The target was a DUF4224 domain-containing protein from Burkholderiaceae, possibly a single domain of it: MDSRLLSDDDLVQITGKKRCSIQVAWFKKQFGIDVVTRANGHIIMTWATFEALLAQKAGLRPDGSPPSRPPIYPIRKAR

The starting binder was an antibody Fv: VH: QVQLVQSGAEVKKPGSSVKVSCKASGGSLLTYLTHWVRQAPGQGLEWIGRIIPVLGNTNYNQKFKGRATITADKSTSTAYMELSSLRSEDTAVYYCARQPLSSYSPFQYWGQGTLVTVSS VL: QIQLTQSPSSLSASVGDRVTITCSASSSVKNIYWYQQKPGKAPKAWIYYNSNLESGVPSRFSGSGSGTDYTLTISSLQPEDFATYYCQQYDSGTWTFGGGTKVEIK

Modelled complex:
């Protein structure tokens, strides 16, 4: 599990926005979430959390592999 | 390994537009930024802009804002850069490049380049 | 907007020489990236985040510096090292390249 935080530079690269309040709004628009912030307004987010948000938006697991789904059990008497 | 294959060379008249494609193979579009960089003959490298393909969001060098449009099609793993209102000084080789999302990473993978020539 | 000035713009050196290329920023930057480009080819990532060599880059290459002044050094120049080297920085959502330094053998 990657517990490293997104840096300020990472957040600017990801959002394209320099100001913290605009970055917060960007996450709300992109993912529908209210991100956690420090008292000064800076976003607190791990790489693990952000990568999970990307994967969920793309319909993939956090490691980039396709979603695992339960097997579809055939109905033996129906076949 | 990611490989980036770009569309072929183009010759354009001033005032027209060009759209260059960059198809990725062997990798995912999920965790990368796709950048566009150009190099005029005998000159250095110039960053145009980038897209995060899974999100569709872009950021541009101010010099190209209003003329450059970067898009991506996730279903075909292809990114595009369109440059409008072409002038002779837009003659360059146009590269696509991929960067892992971390700001520590360089532009790790590059396409072969697409020569765009603007002449009357 | 931060400007990167590389010097020299070109140099000529013999195999075995120590070569130093400089990259000076118009204001302080946190990190510098280096790319190697050979004629007719796309650039290759070479050094990232000031001093880290990309996979496959020979140990004769090194990067150093801080603030406004950064260097790429080749401790013992080899024939395959002739190329143009570009520095690059990231600040406030914008990537900028230096003008390049062409290294010629002999």
């Amino acid at each position: 599990m990657d517990s490293r935080l997104l840096s300020d530079d990472d957040l600017v690269q990801i959002t394209g926005k320099k100001r913290c309040s605009i970055q917060v709004a960007w996450f709300k628009k992109q993912f529908g979430i209210d991100v956690v912030t420090r008292a000064n307004g800076h976003i607190i987010m791990t790489w693990a959390t952000f990568e999970a948000l990307l994967a969920q938006k793309a319909g993939l697991r956090p490691d980039g592999s396709p979603p695992s789904r339960p097997p579809i059990y055939p109905i033996r008497k129906a076949r | 390994q990611v490989q980036l294959v770009q569309s072929g060379a183009e010759v354009k008249k001033p005032g027209s537009s060009v759209k260059v494609s960059c198809k990725a193979s062997g990798g995912s579009l999920l965790t990368y930024l796709t950048h566009w960089v150009r190099q005029a003959p005998g000159q250095g490298l110039e960053w145009i802009g980038r897209i995060i393909p899974v999100l569709g969001n872009t950021n541009y060098n101010q010099k190209f804002k209003g003329r450059a449009t970067i898009t991506a099609d996730k279903s075909t793993s292809t990114a595009y850069m369109e440059l409008s209102s072409l002038r002779s000084e837009d003659t360059a080789v146009y590269y696509c490049a991929r960067q892992p999302l971390s700001s520590y990473s360089p532009f790790q993978y590059w396409g072969q380049g697409t020569l765009v020539t603007v002449s009357s | 907007q931060i400007q990167l000035t590389q010097s020299p713009s070109s140099l000529s050196a013999s195999v075995g020489d120590r070569v130093t290329i400089t990259c000076s920023a118009s204001s302080s930057v946190k990190n510098i990236y280096w790319y190697q480009q050979k004629p007719g080819k796309a650039p290759k990532a070479w050094i990232y985040y000031n001093s880290n060599l990309e996979s496959g880059v020979p140990s004769r290459f090194s990067g150093s510096g801080s603030g406004t002044d950064y260097t790429l050094t080749i401790s013992s120049l080899q024939p395959e090292d002739f190329a143009t080297y570009y520095c690059q920085q990231y600040d406030s959502g914008t990537w900028t390249f230096g003008g390049g330094t062409k290294v010629e053998i002999k």

The site was mostly helical. It included target residues Asp9, Asp10 and Val12 to Lys18, a group comprising Trp26, Gln30 and Phe31, and a stretch from Trp47 to Leu60. Numbering is sequential along each chain. All structures and binding effects were predicted computationally, and none was measured.

## Light-chain Y90H and K30P with heavy-chain I52D

The first mutant combined heavy-chain I52D with light-chain K30P and Y90H. Heavy-chain Ile52 had rested against target Ile14, and light-chain Lys30 had formed a salt bridge with target Asp9. Light-chain Tyr90 had contacted target Gln13 and hydrogen-bonded to its backbone. The mutant was a far poorer predicted binder and could not be placed reliably on the target. Losing the salt bridge or nonpolar contact may have contributed, but the effects were not separated.

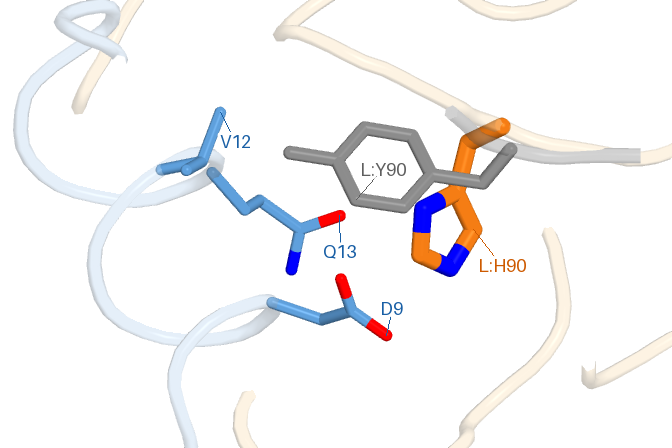
Light-chain Y90H overlaid on the parent pose, with the old side chain gray, the new one orange and target Asp9, Val12 and Gln13 blue. Here and below, any dashes link polar atoms that lie close in one sampled model; the text counts only contacts that most of the models share.

## Heavy-chain I52L

I52L exchanged the heavy-chain isoleucine beside target Ile14 for its isomer. Predicted binding was about the same, and the parent sequence was kept. Leucine only grazed Ile14, and the backbone of heavy-chain Leu101 lost its hydrogen bond to target Gln13, suggesting that some loosening here was tolerable.

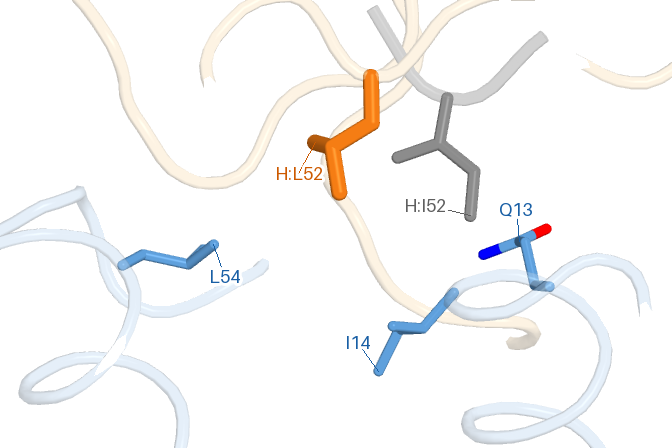
Heavy-chain I52L with target Gln13, Ile14 and Leu54.

## Heavy-chain L101M and S103N with light-chain G93Y

Heavy-chain L101M replaced a leucine that touched target Trp47 and Phe50 and bonded through its backbone to Gln13. Heavy-chain S103N replaced a serine that touched target Asp9 and hydrogen-bonded to Asp10, while light-chain G93Y enlarged a glycine that brushed target Val12. Together they gave a far poorer predicted binder. No dependable pose emerged, so crowding by the larger side chains remained only a possibility.

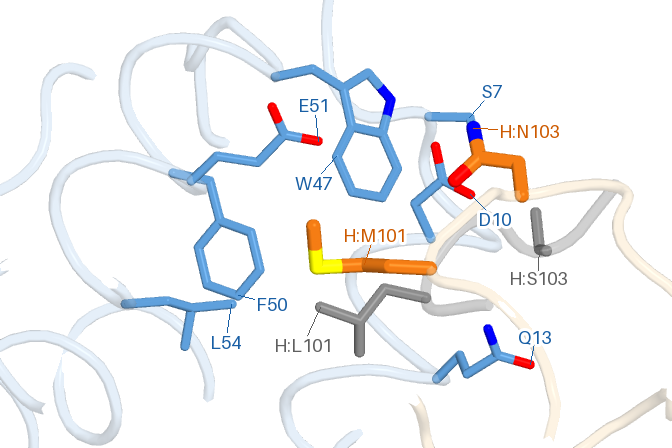
Heavy-chain L101M and S103N overlaid on the parent pose, near target Asp10, Gln13, Trp47 and Phe50.

## Light-chain Y90F

Y90F removed the hydroxyl from the light-chain tyrosine that hydrogen-bonded to the backbone of target Gln13. This mutant was a better predicted binder and became the parent sequence. The phenylalanine lay against target Val12 and Gln13. Light-chain Trp95 also gained contact with Gln13, while heavy-chain Leu33 lost its contact there and heavy-chain Leu101 its backbone hydrogen bond. The nonpolar fit of the ring was probably worth more than the hydroxyl.

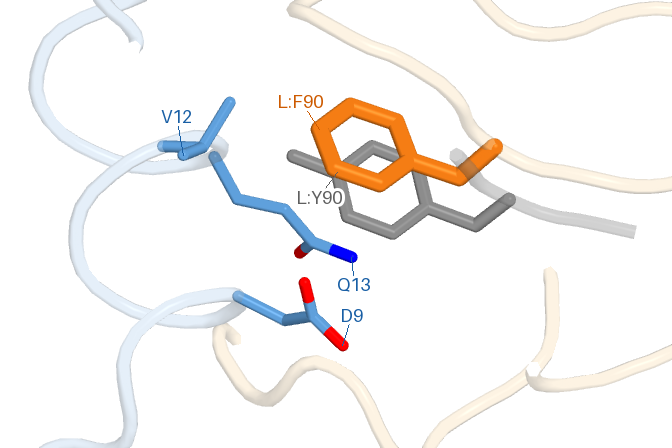
Light-chain Y90F with target Asp9, Val12 and Gln13.

## Heavy-chain Y104K

Y104K changed a CDR-H3 tyrosine with no persistent target contact. The result was a better predicted binder, and the replacement was carried forward. Lysine made no lasting contact either, and heavy-chain Ser103 lost a hydrogen bond to target Ser7. The contacts did not explain the gain, although a positive charge might suit a loop facing target Asp9 and Asp10.

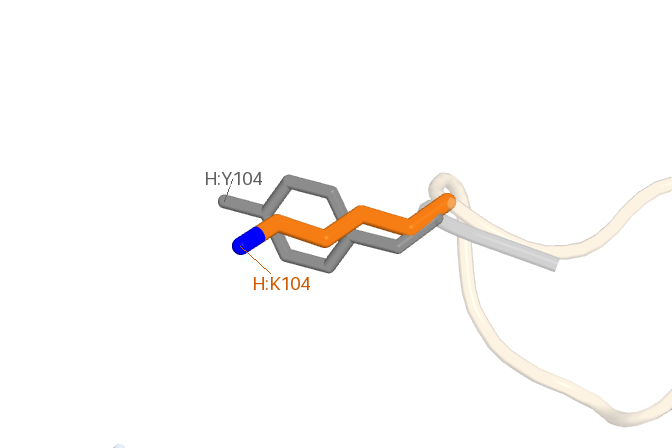
Heavy-chain Y104K, with no target residue close enough to be drawn.

## Light-chain N31M

Light-chain Asn31, replaced in N31M, had made only glancing contact with target Asp9. The mutant was a far poorer predicted binder than the parent sequence. Its placement was uncertain, and the slight original contact did not account for the loss. Methionine may have disturbed the loop that presented light-chain Lys30 to Asp9.

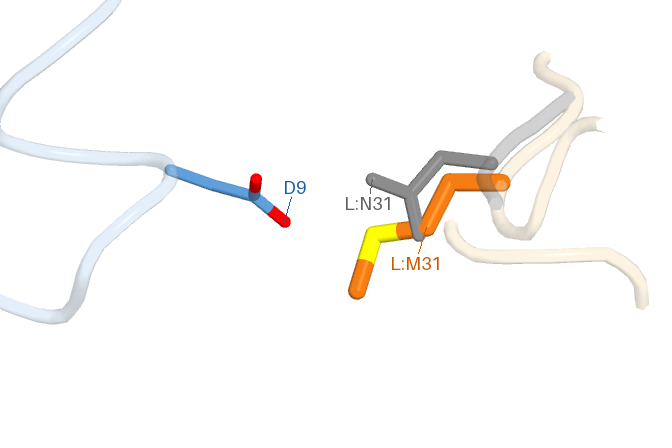
Light-chain N31M overlaid on the parent pose, beside target Asp9.

## Heavy-chain L55D

L55D put a carboxylate where heavy-chain Leu55 had nestled among target Trp26, Phe31, Leu54 and Lys57. It produced a far poorer predicted binder. Aspartate touched and hydrogen-bonded to Trp26 but lost the other partners. Contacts of heavy-chain Leu30 and Val54 shifted, and heavy-chain Thr31 separated from target Glu51. A hydrogen bond apparently could not repay the cost of placing a charge in this largely hydrophobic patch.

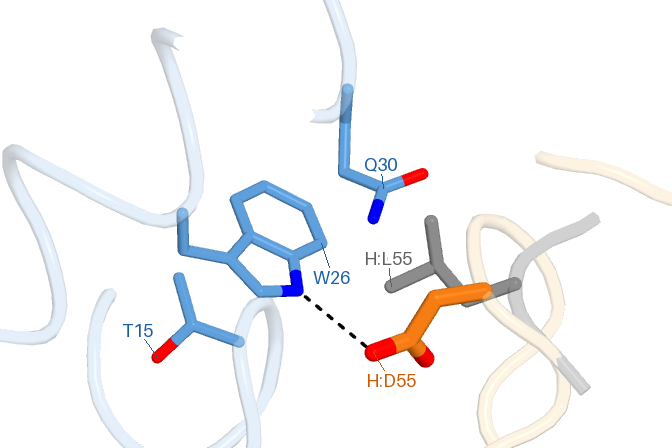
Heavy-chain L55D, with the old binder overlaid on the new pose, near target Thr15, Trp26 and Gln30.

## Heavy-chain N57V, P100E and S103I

N57V, P100E and S103I were made together. In the parent sequence, heavy-chain Asn57 touched target Trp26, and heavy-chain Pro100 had no stable partner. Heavy-chain Ser103 met target Asp9 and Asp10, bonding to the latter through both side chain and backbone. A better predicted binder resulted, and all three replacements were retained.

Valine kept the Trp26 contact, and glutamate found no consistent partner. Isoleucine gave up the side-chain hydrogen bond, preserved the serine's other contacts and also reached target Gln13. This broader packing may have helped, but no single replacement could be credited.

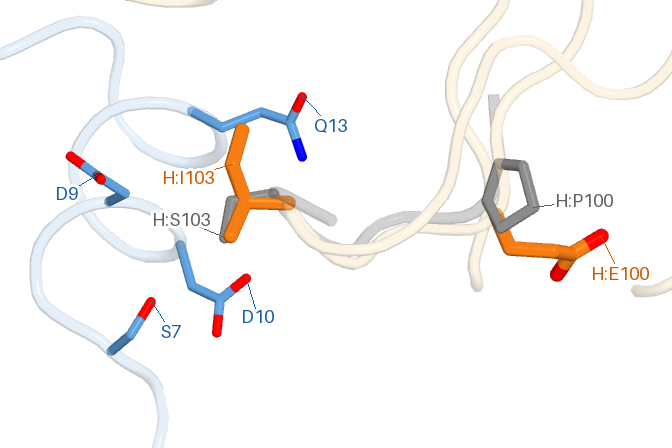
Heavy-chain S103I and P100E with target Ser7, Asp9, Asp10 and Gln13.

## Heavy-chain S102D

S102D introduced an acid where heavy-chain Ser102 had leaned on target Trp47. This was a far poorer predicted binder, with no well-defined pose. Repulsion from nearby target Asp10, or the cost of shielding a charge from water beside the tryptophan, could explain the loss.

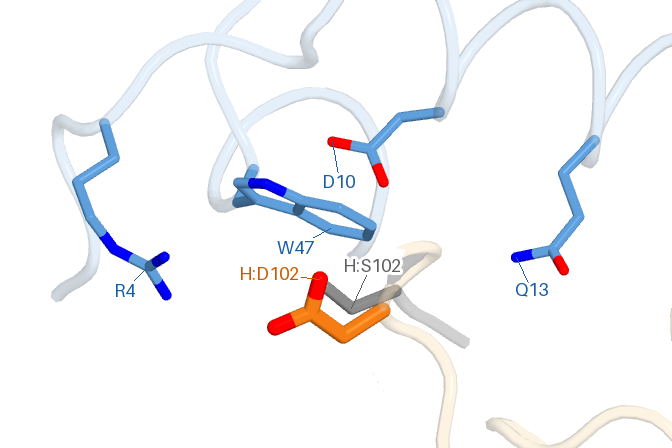
Heavy-chain S102D overlaid on the parent pose, with target Arg4, Asp10, Gln13 and Trp47.

## Light-chain D91S

D91S neutralized a light-chain aspartate that had no sustained target contact. The mutant was a comparable predicted binder and was not adopted. Serine likewise stayed unengaged. Elsewhere, target Arg79 gained a hydrogen bond from heavy-chain Gln108 and a salt bridge from light-chain Glu54, and light-chain Trp95 hydrogen-bonded to target Gln13, all without evident benefit.

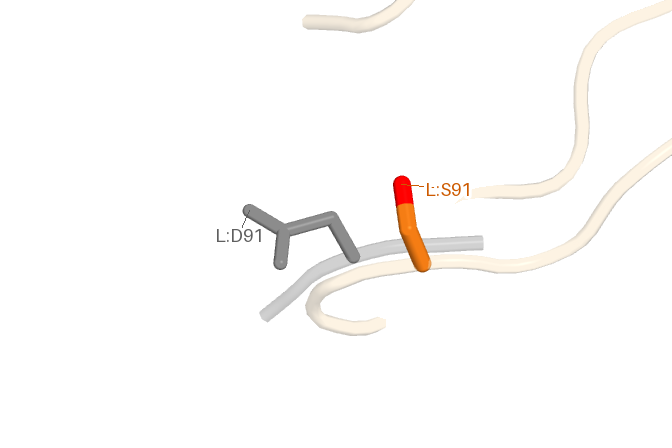
Light-chain D91S, with no target residue near enough to be shown.

## Heavy-chain I103L

I103L moved the branch point of the heavy-chain residue lying across target Asp9, Asp10 and Gln13. The mutant was a poorer predicted binder, so isoleucine stayed. Leucine kept the backbone hydrogen bond to Asp10 but packed only against Asp9 and Gln13. Heavy-chain Gln99 lost its hydrogen bond to target Gln13, although light-chain Trp95 gained one and heavy-chain Leu30 reached target Leu60. Branching close to the backbone probably fitted this helix surface more snugly.

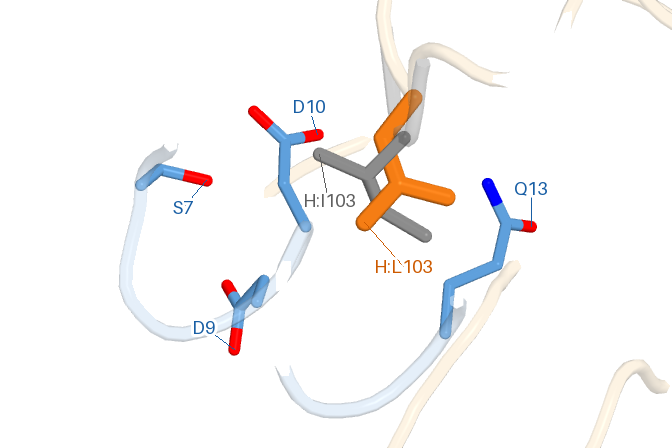
Heavy-chain I103L with target Ser7, Asp9, Asp10 and Gln13.

## Light-chain S92A

S92A removed the hydroxyl of a light-chain serine in marginal contact with target Val12 and Lys18. Predicted binding was essentially unchanged, and the parent sequence stood. Alanine settled against Lys18, and the hydroxyl appeared dispensable.

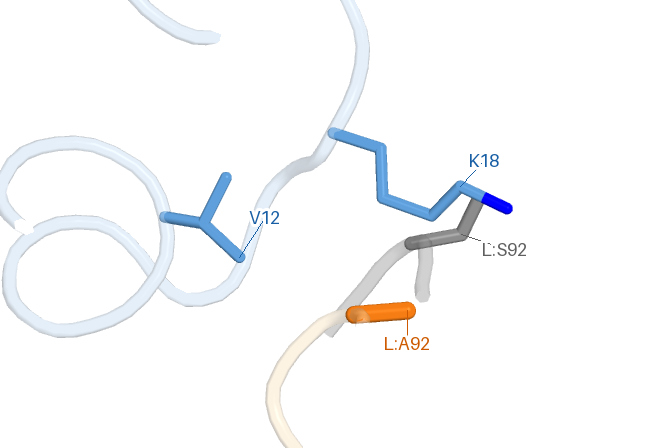
Light-chain S92A with target Val12 and Lys18.

## Light-chain F90Q

F90Q substituted a flexible amide for the light-chain ring covering target Val12 and Gln13. It yielded a far poorer predicted binder that could not be positioned with confidence. Together with the advantage of phenylalanine over tyrosine, this suggested a preference for a nonpolar ring.

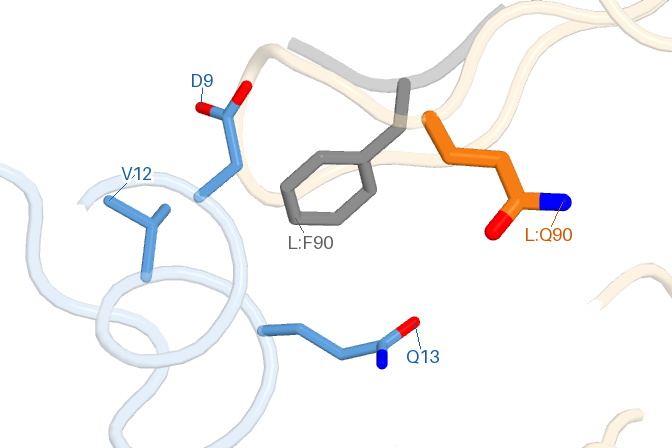
Light-chain F90Q overlaid on the parent pose, with target Asp9, Val12 and Gln13.

## Heavy-chain R50Y, V54W and L55E

R50Y, V54W and L55E all fell in CDR-H2. Heavy-chain Arg50 had hydrogen-bonded to the backbone of target Gln13, heavy-chain Val54 had touched target Leu54 and Ala58, and heavy-chain Leu55 had occupied the patch around target Trp26 and Phe31. The combination was a far poorer predicted binder and had no reliable pose. The acid at position 55 echoed L55D, but the bulky tryptophan or the missing arginine could also have been responsible.

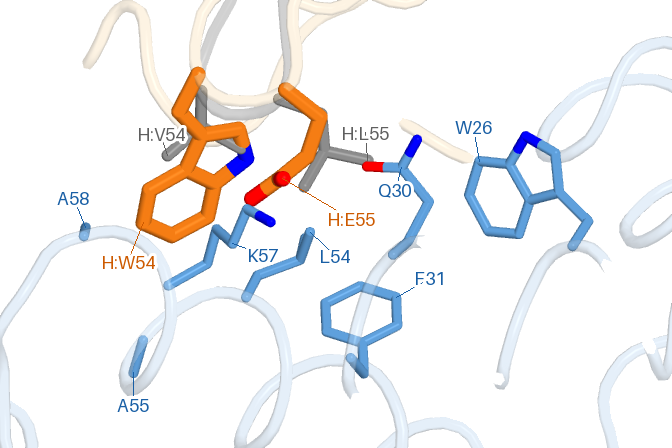
Heavy-chain V54W and L55E overlaid on the parent pose, near target Trp26, Phe31, Leu54, Lys57 and Ala58.

## Heavy-chain V54A and V57D with light-chain G93A

Heavy-chain V54A shortened the valine against target Leu54 and Ala58, and heavy-chain V57D replaced the one against target Trp26. Light-chain G93A added a methyl group near target Val12. Compared with the parent sequence, this was a far poorer predicted binder.

Heavy-chain Ala54 only skimmed target Leu54 and Lys57. Heavy-chain Asp57 stayed against target Trp26 and hydrogen-bonded to it and Gln30. Light-chain Ala93 met target Gly16, and heavy-chain Arg50 gained a bond to the backbone of target Ile14. The new polar contacts may have failed to offset reduced hydrophobic packing, although no replacement was tested alone.

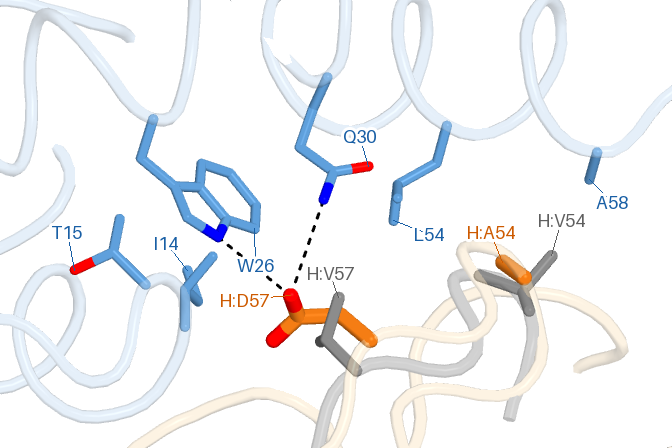
Heavy-chain V57D and V54A near target Ile14, Trp26, Gln30, Leu54 and Ala58.

## Final design and site preferences

The best design carried light-chain Y90F and heavy-chain N57V, P100E, S103I and Y104K. It was a far better predicted binder than the start, with a confidently modelled interface.

Its sequence was: VH: QVQLVQSGAEVKKPGSSVKVSCKASGGSLLTYLTHWVRQAPGQGLEWIGRIIPVLGVTNYNQKFKGRATITADKSTSTAYMELSSLRSEDTAVYYCARQELSIKSPFQYWGQGTLVTVSS VL: QIQLTQSPSSLSASVGDRVTITCSASSSVKNIYWYQQKPGKAPKAWIYYNSNLESGVPSRFSGSGSGTDYTLTISSLQPEDFATYYCQQFDSGTWTFGGGTKVEIK

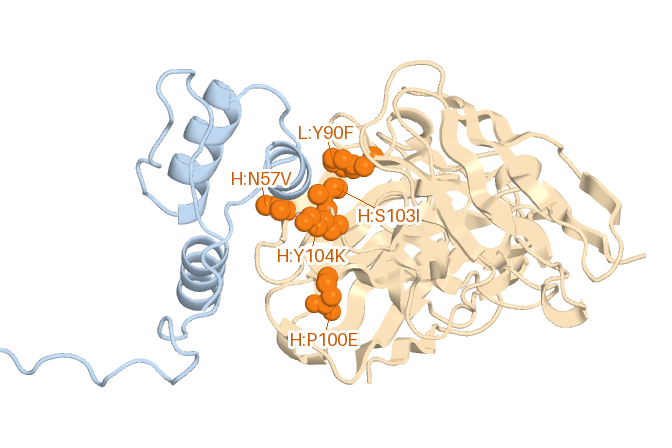
The final complex, with the target pale blue, the binder pale orange and side chains differing from the start as orange spheres.

The predictions favored aliphatic side chains over the target's hydrophobic surface. Heavy-chain Ile52 and Leu101 met target Ile14, while heavy-chain Val54, Leu55 and Val57 covered the region around target Trp26, Phe31 and Leu54. Target Gln13 was held by hydrogen bonds from heavy-chain Arg50 and Gln99 and flanked by a nonpolar ring at light-chain position 90. Near target Asp9 and Asp10, the favored design had a salt bridge from light-chain Lys30, asparagine at light-chain 31, a small neutral residue at heavy-chain 102 and isoleucine rather than leucine at heavy-chain 103. Lysine was preferred to tyrosine at heavy-chain 104 despite lacking a stable contact.

The predictions disfavored aspartate at heavy-chain 55 or 102, glutamine at light-chain 90 and methionine at light-chain 31. Hydrogen bonds gained at the expense of hydrophobic contact did not improve predicted binding.